Scientist: The target is a bacterial DUF503 family protein: MDDIRVTTGMLVLDLRLPHATSLKERRQELRSLLDRLRRLEFAAAQVGPADLQQRAFVAVSTVSGAPAQLEERLDQAEALAFGTAFEVSVLRRETGVWSGPSAW

The starting minibinder is: SYTLEERYERMAAQADKEDPEFVGENIARLTKHAPGVSTEDKLRALRAVRDKALGRNAAMSAEIQKVIDDLERRS

Folding the sequences together gives this model.
């Protein structure tokens, strides 16, 4: 039968909005992205500097019992971000795997 | 709203302040996630930006070439 396997994943997104004319406009775009990530059941939060008019950073994380599924989920989060008005760079994409008692 | 070529140009310009390899990785991610754009149109845009980068930032042009090569291999 299957081992316990936990796969975790994390993205750090660098989001630029070069045509934003105010912090309010950037804040609205950021809120929209965070809400959409949350609706897909990612954990998501703005991180780093909060007061840049044309730039923001978002951390995203998720967990899965299968490595392939985790990679698909991180790809989904990336696709969502790249589909926004932000110019997106992925600063970090990390995955981790933990397997339960392998001797059993 | 920006065209895909304009998006690539703006990203390639980040190599003035960022590692070209890092920028190239993110150009590859944009290429993967650009919905509704044919492989032919992606290649056309990438080649245009590669050529514009040549002579100004050879490392960035080389990283764009890697994205082109990967895309051609998959097609």

All structures and outcomes here are computed predictions, unverified by measurement.

Do R10Q and H33K give this binder better predicted affinity than it starts with?

Colleague: No, far poorer predicted affinity. Binder R10 loses the charge behind its salt bridge to target E87, and binder H33, which nestles among target D75, E78, A79 and F82, loses its ring. The mutant has no reliable placement, and either change could be responsible.

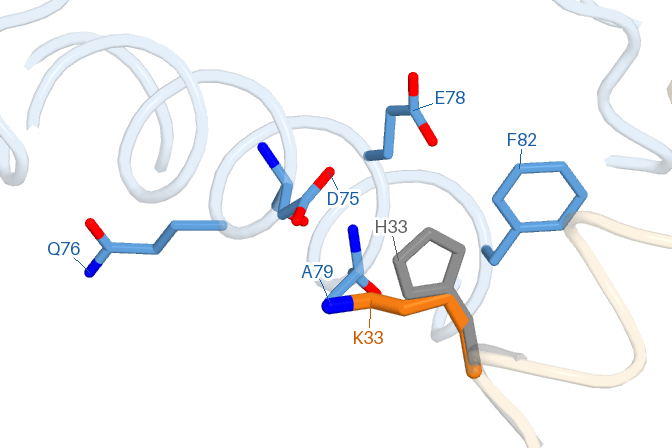
Binder change H33K overlaid on the earlier pose, with the old side chain gray, the new one orange, and target D75, E78, A79 and F82 blue. In every panel, a dashed line is a polar contact in that particular model; the text follows the consensus of the predictions, so the two can differ.

Scientist: True or false: compared with the start, Y2L with R10S alters predicted binding very little.

Colleague: False; predicted binding improves greatly, and this becomes the incumbent. Binder L2, in a loop, rests against target H19 without tyrosine's hydrogen bond. On the first helix, S10 hydrogen-bonds to target E87 in place of the salt bridge. Binder R7 loses its bond to the target's F82 backbone, but binder M11 now meets target E87, and binder Q14 and E18 engage target R16. A smaller residue at 10 may let the helix settle differently.

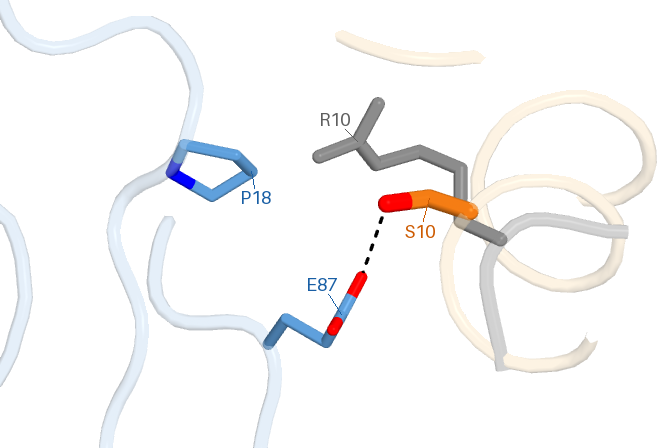
Binder change R10S beside target P18 and E87.

Scientist: Does N26F with K32L help or hurt?

Colleague: It is predicted to hurt badly. On the binder's second helix, N26 hydrogen-bonds to the target's V90 backbone and K32 pairs with target D75. Hydrophobic side chains can do neither, which may be why no convincing complex emerges.

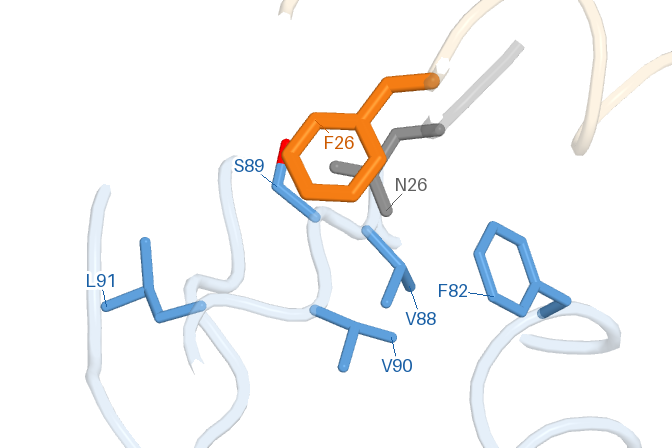
Binder change N26F overlaid on the earlier pose, near target S89 and V90.

Scientist: Would R7H disrupt modelled binding?

Colleague: Yes, severely, in the prediction. Binder R7, on the first helix, only grazes target T84 through E87, and histidine still brushes F86 and E87. Such faint contacts don't explain the loss.

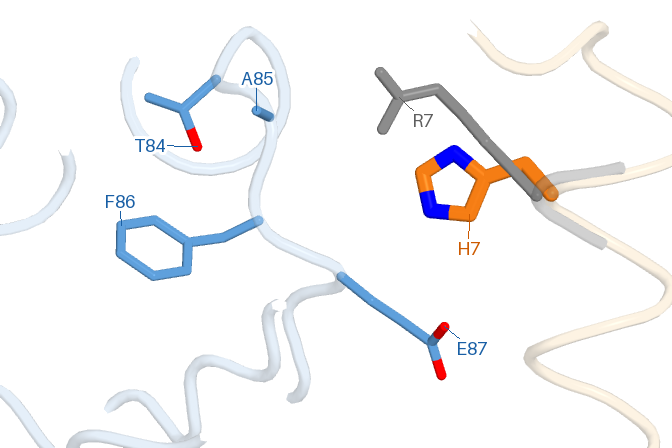
Binder change R7H beside target T84, A85, F86 and E87.

Scientist: Is the mutant with E18K and F22W predicted to bind less well than the incumbent?

Colleague: Yes, much weaker binding is predicted, with no dependable docking. Binder loop residue E18 forms a salt bridge with target R16, which lysine would probably repel. Binder F22 lies across the target strand at S89, V90 and L91, where tryptophan may be too bulky.

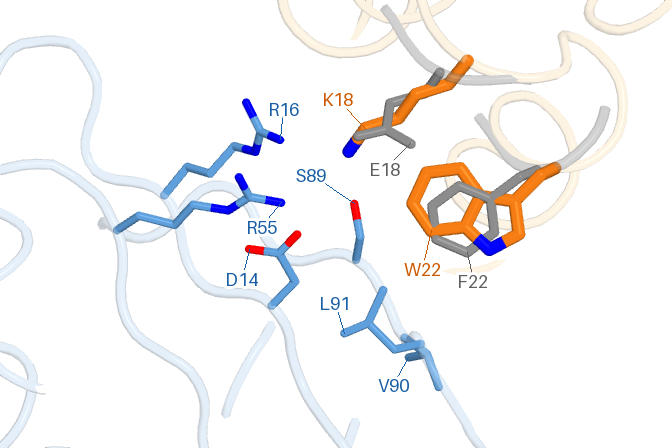
Binder changes F22W and E18K near target R16, S89, V90 and L91.

Scientist: I'd welcome your opinion on whether M11Y pushes computed affinity up or down.

Colleague: Neither direction, the prediction suggests. Tyrosine keeps methionine's contact with target E87 and reaches target V88, hydrogen-bonding to its backbone. Binder R7 also regains its bond to the target's F82 backbone. The extra contacts bring no evident advantage, so M11 stays.

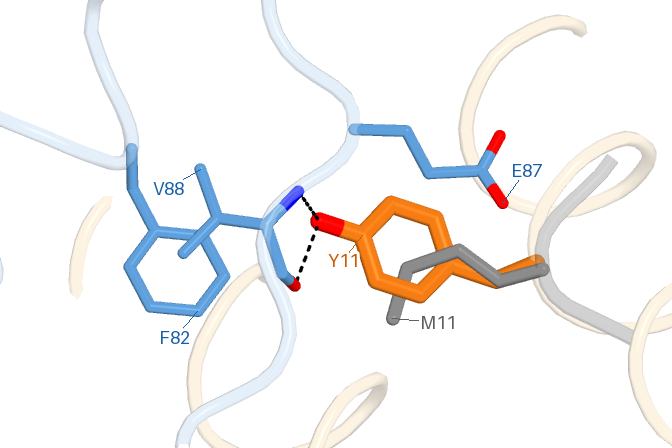
Binder change M11Y beside target F82, E87 and V88.

Scientist: Do M11R and E18Y give better predicted affinity than the incumbent has?

Colleague: No, computed affinity is far poorer, and the binding arrangement is uncertain. Arginine might seem suited to target E87, which binder M11 touches, but tyrosine at 18 cannot keep the salt bridge to target R16. Their effects can't be separated.

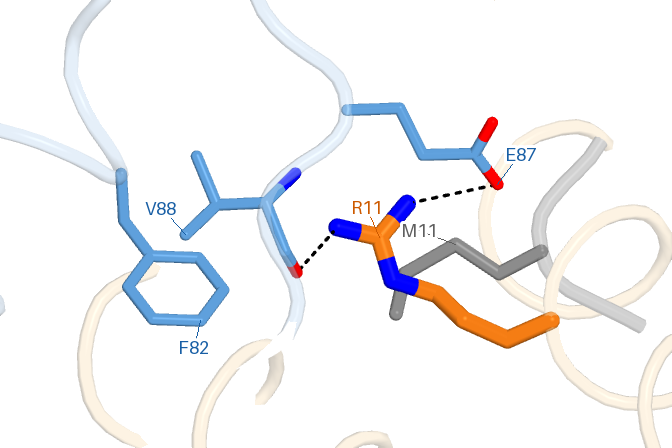
Binder change M11R near target F82, E87 and V88.

Scientist: True or false: Q14E makes very little difference to predicted binding.

Colleague: False; modelled binding deteriorates sharply. Binder Q14, on the first helix, hydrogen-bonds to both target R16 and E87. Glutamate gains a salt bridge to R16 but puts negative charge beside E87. That repulsion plausibly outweighs both the bridge and a new bond from binder R7 to the target's T84 backbone.

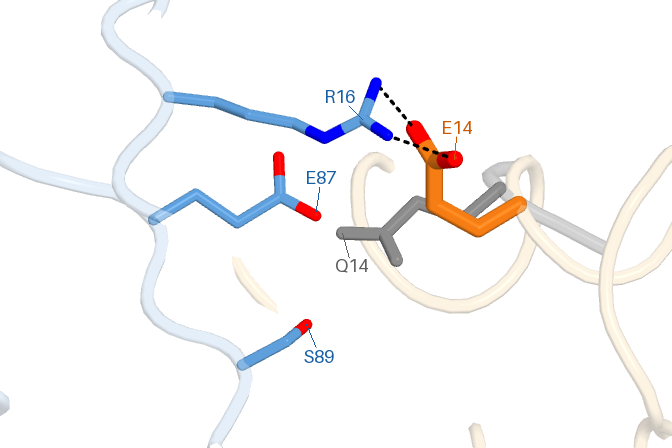
Binder change Q14E beside target R16, E87 and S89.

Scientist: Does K32R with H33V help or hurt?

Colleague: It hurts predicted binding greatly, leaving no trustworthy placement. Arginine keeps the charge that binder K32 offers target D75, whereas valine cannot reproduce binder H33's hydrogen bond to target E78 or its ring contact with F82. I suspect H33V, though it isn't isolated here.

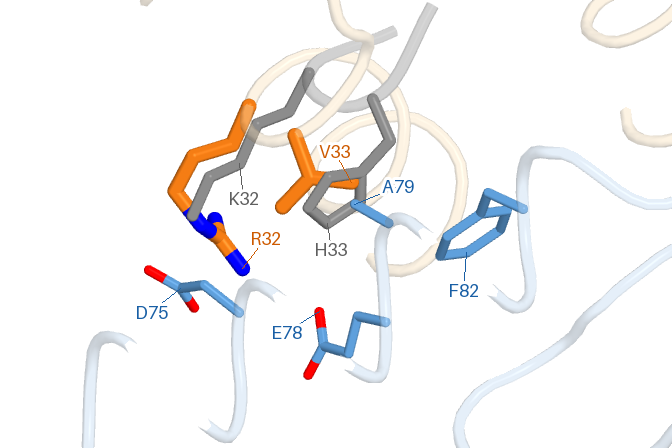
Binder changes H33V and K32R near target D75, E78, A79 and F82.

Scientist: Would Q14Y disrupt modelled binding?

Colleague: Yes, a major disruption is predicted. Tyrosine still leans on target R16, but glutamine's hydrogen bonds to target R16 and E87 are gone. Packing alone seems insufficient at this charged spot.

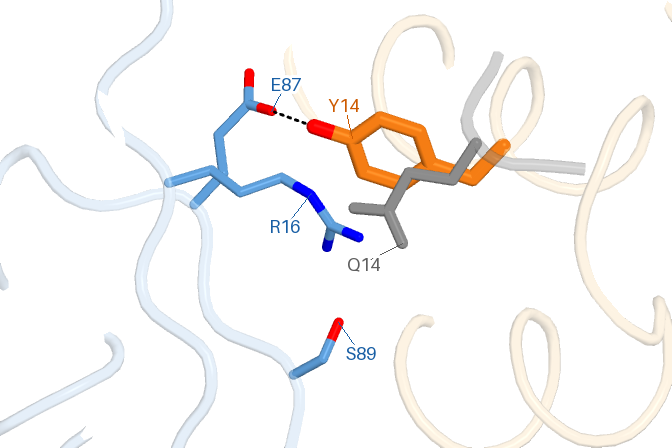
Binder change Q14Y beside target R16, E87 and S89.

Scientist: Is the mutant with M11Q and R29K expected to bind less well than the incumbent?

Colleague: Yes, far weaker binding is expected, with no clear bound arrangement. Binder R29, on the second helix, forms a salt bridge with target E78 and lies against target F82 and V90. Lysine keeps the charge but lacks the flat guanidinium group that may fit there. Making binder M11 polar where it touches target E87 could also contribute.

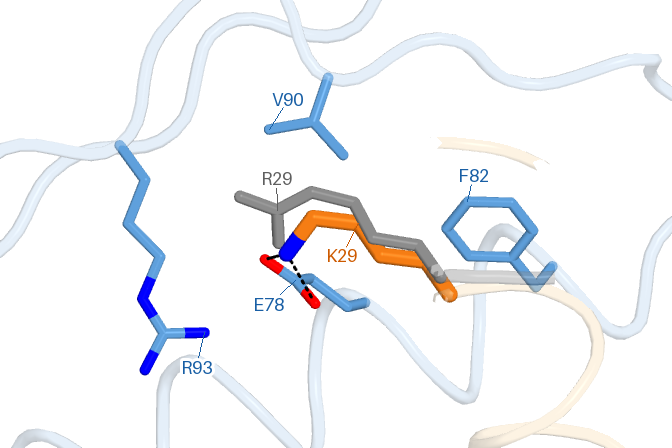
Binder change R29K among target E78, F82, V90 and R93.

Scientist: In your opinion, does Q14S with N26Y push computed affinity up or down?

Colleague: Far down, by prediction, and the complex is poorly defined. Serine may be too short to link target R16 and E87 as glutamine does, and tyrosine may be too large for asparagine's place beside the target's V90 backbone.

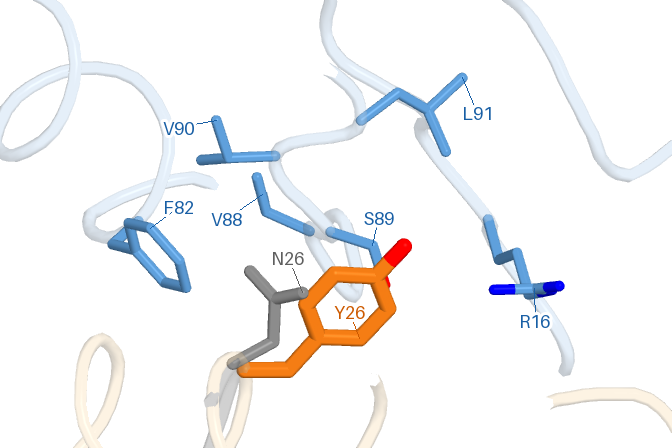
Binder change N26Y overlaid on the earlier pose, near target V88, S89 and V90.

Scientist: Does L2Y give better predicted affinity than the incumbent has?

Colleague: No, about equal predicted affinity, so L2 stays. Both residues touch target H19, and tyrosine's restored hydrogen bond to it adds nothing evident. This mutant differs from the start only by R10S, which points to serine as the source of the earlier gain.

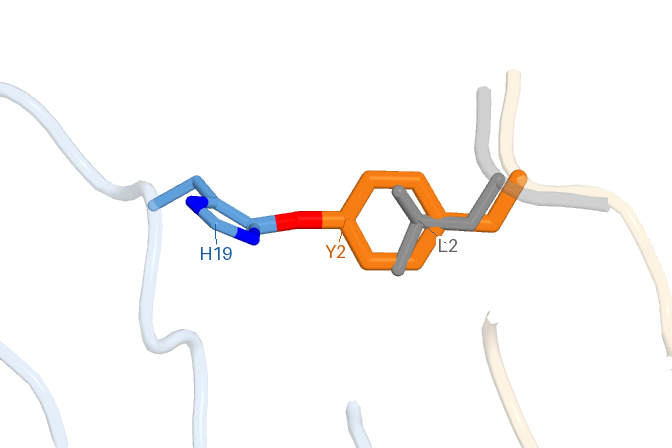
Binder change L2Y beside target H19.

Scientist: True or false: E18D with F22L alters modelled binding very little.

Colleague: False; predicted binding deteriorates greatly. The shorter binder D18 only skims target R16, losing the salt bridge, and binder L22 has no lasting contact where phenylalanine covers target S89 through L91. Binder Q14 also stops leaning on target R16. Both changes keep their chemical class, so reach and shape probably matter.

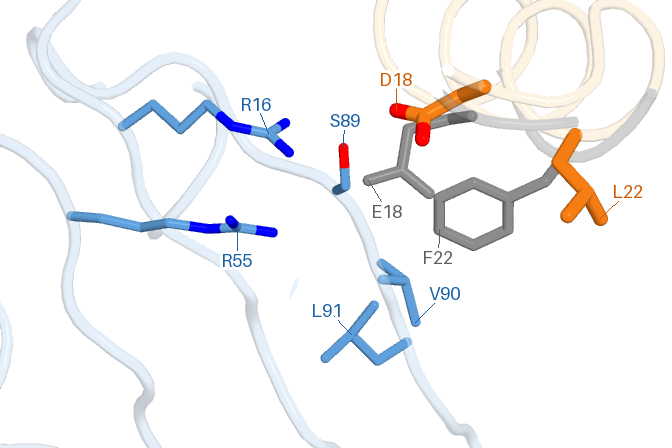
Binder changes F22L and E18D near target R16, S89, V90 and L91.

Scientist: Does L2N with N26Q help or hurt?

Colleague: It hurts a great deal in the model. Binder N2 lets go of target H19. Binder Q26 keeps asparagine's contacts with target S89 and the V90 backbone, but binder F22 slips off V90, perhaps displaced by the longer side chain. Binder R7 regains its bond to the target's F82 backbone without compensating. Either lost contact could matter.

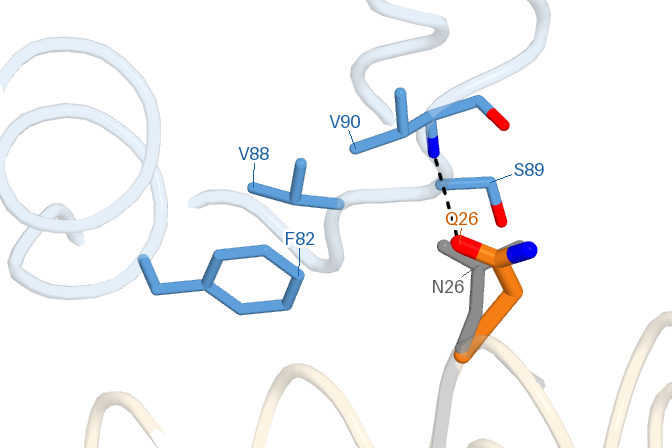
Binder change N26Q beside target F82, V88, S89 and V90.

Scientist: Would H33L disrupt modelled binding?

Colleague: Yes, predicted binding is badly disrupted, with no credible docking. Binder H33 sits against the target helix at E78, A79 and F82 and hydrogen-bonds to E78. Leucine offers only hydrophobic bulk, so this single change suggests the site needs histidine's polarity, its flat shape, or both.

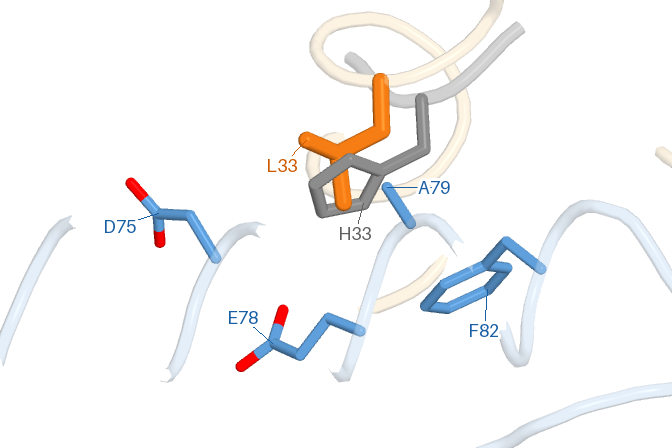
Binder change H33L near target D75, E78, A79 and F82.

Scientist: Is the Q14R mutant predicted to bind less well than the incumbent?

Colleague: No; much better binding is predicted, and it becomes the incumbent. In place of glutamine's hydrogen bonds to target R16 and E87, arginine forms a salt bridge with E87 and a hydrogen bond to target S89. It still lies against R16, so the new interactions apparently outweigh having like charges close together.

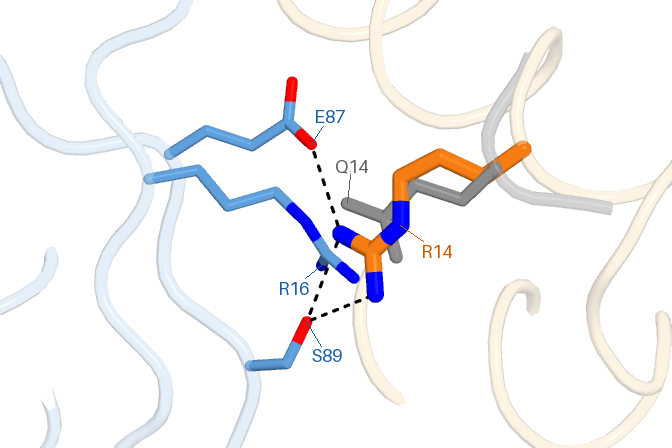
Binder change Q14R beside target R16, E87 and S89.

Scientist: What is your view: does L30F with K32M push predicted affinity up or down?

Colleague: Steeply down, as computed. Binder F30 touches target F82 as leucine does, while binder M32 gives up lysine's salt bridge to target D75 and finds no stable partner. Binder R7 gains a bond to the target's F86 backbone. The lost bridge is a plausible cause, though the larger ring may contribute.

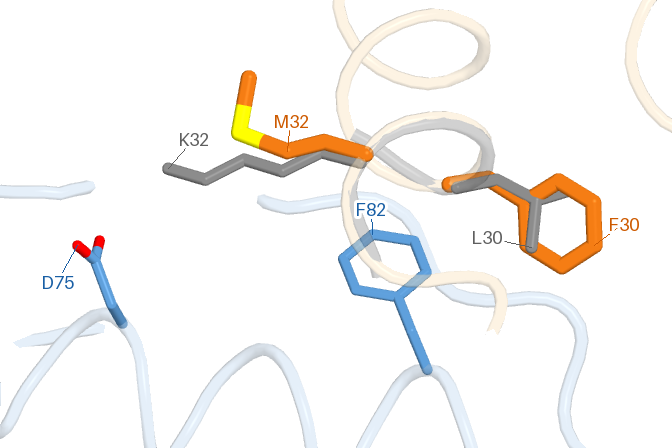
Binder changes L30F and K32M near target D75 and F82.

Scientist: Does N26Y alone give better computed affinity than the incumbent has?

Colleague: No, far poorer predicted affinity, and the binder cannot be placed with confidence. Binder N26 fits against target S89 and bonds to the target's V90 backbone. An aromatic ring probably crowds that strand, consistent with both earlier mutants carrying a ring here.

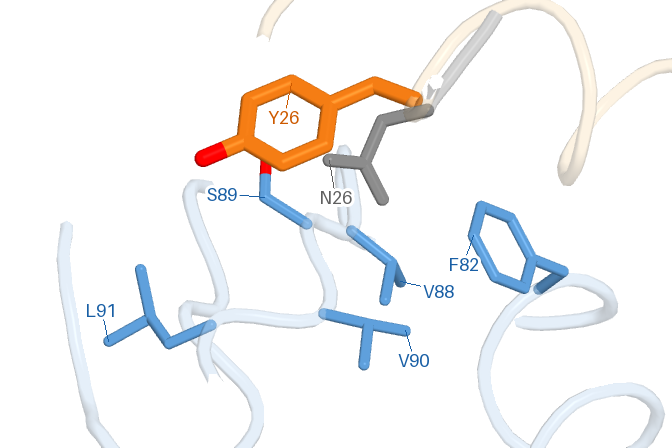
Binder change N26Y overlaid on the earlier pose, near target F82, S89 and V90.

Scientist: Which design comes out best overall?

Colleague: The one carrying Y2L, R10S and Q14R, predicted to bind far better than the start, with a confidently modelled interface: SLTLEERYESMAARADKEDPEFVGENIARLTKHAPGVSTEDKLRALRAVRDKALGRNAAMSAEIQKVIDDLERRS

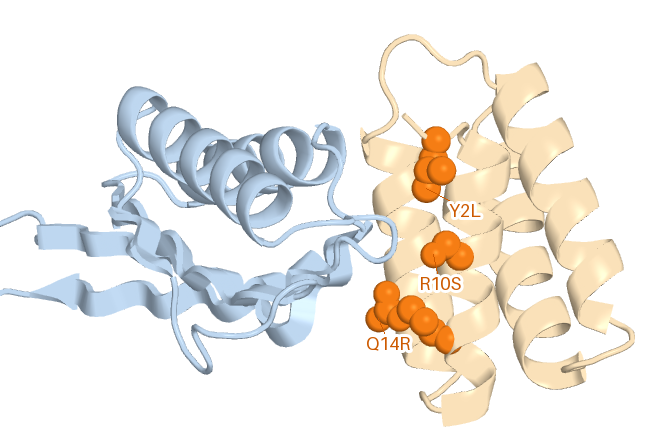
The whole final complex, with the target pale blue, the binder pale orange, and side chains that differ from the start as orange spheres.

Scientist: What does this target want from a binder?

Colleague: Around target R16, E87 and S89, the predictions favor a small hydrogen-bonding serine at binder position 10, arginine at 14, and glutamate at 18 to reach R16. Binder position 2 accepts leucine or tyrosine against target H19, and 11 accepts methionine or tyrosine. Arginine is favored over histidine at 7, for unclear reasons.

On the binder's second helix, they favor aromatic F22 and the short amide N26 against the target strand around V90. Facing the target helix, they favor positive R29 and K32 for target E78 and D75, hydrophobic L30 for target F82, and the polar ring of H33 for target E78 and F82. Of these, only 26 and 33 are supported by single changes.

The predictions argue against glutamate or tyrosine at binder position 14, aromatic bulk at 26, and leucine at 33. Less certainly, since the changes come in pairs, they also discourage removing the salt bridges at 18 and 32 or resizing the side chain at 22.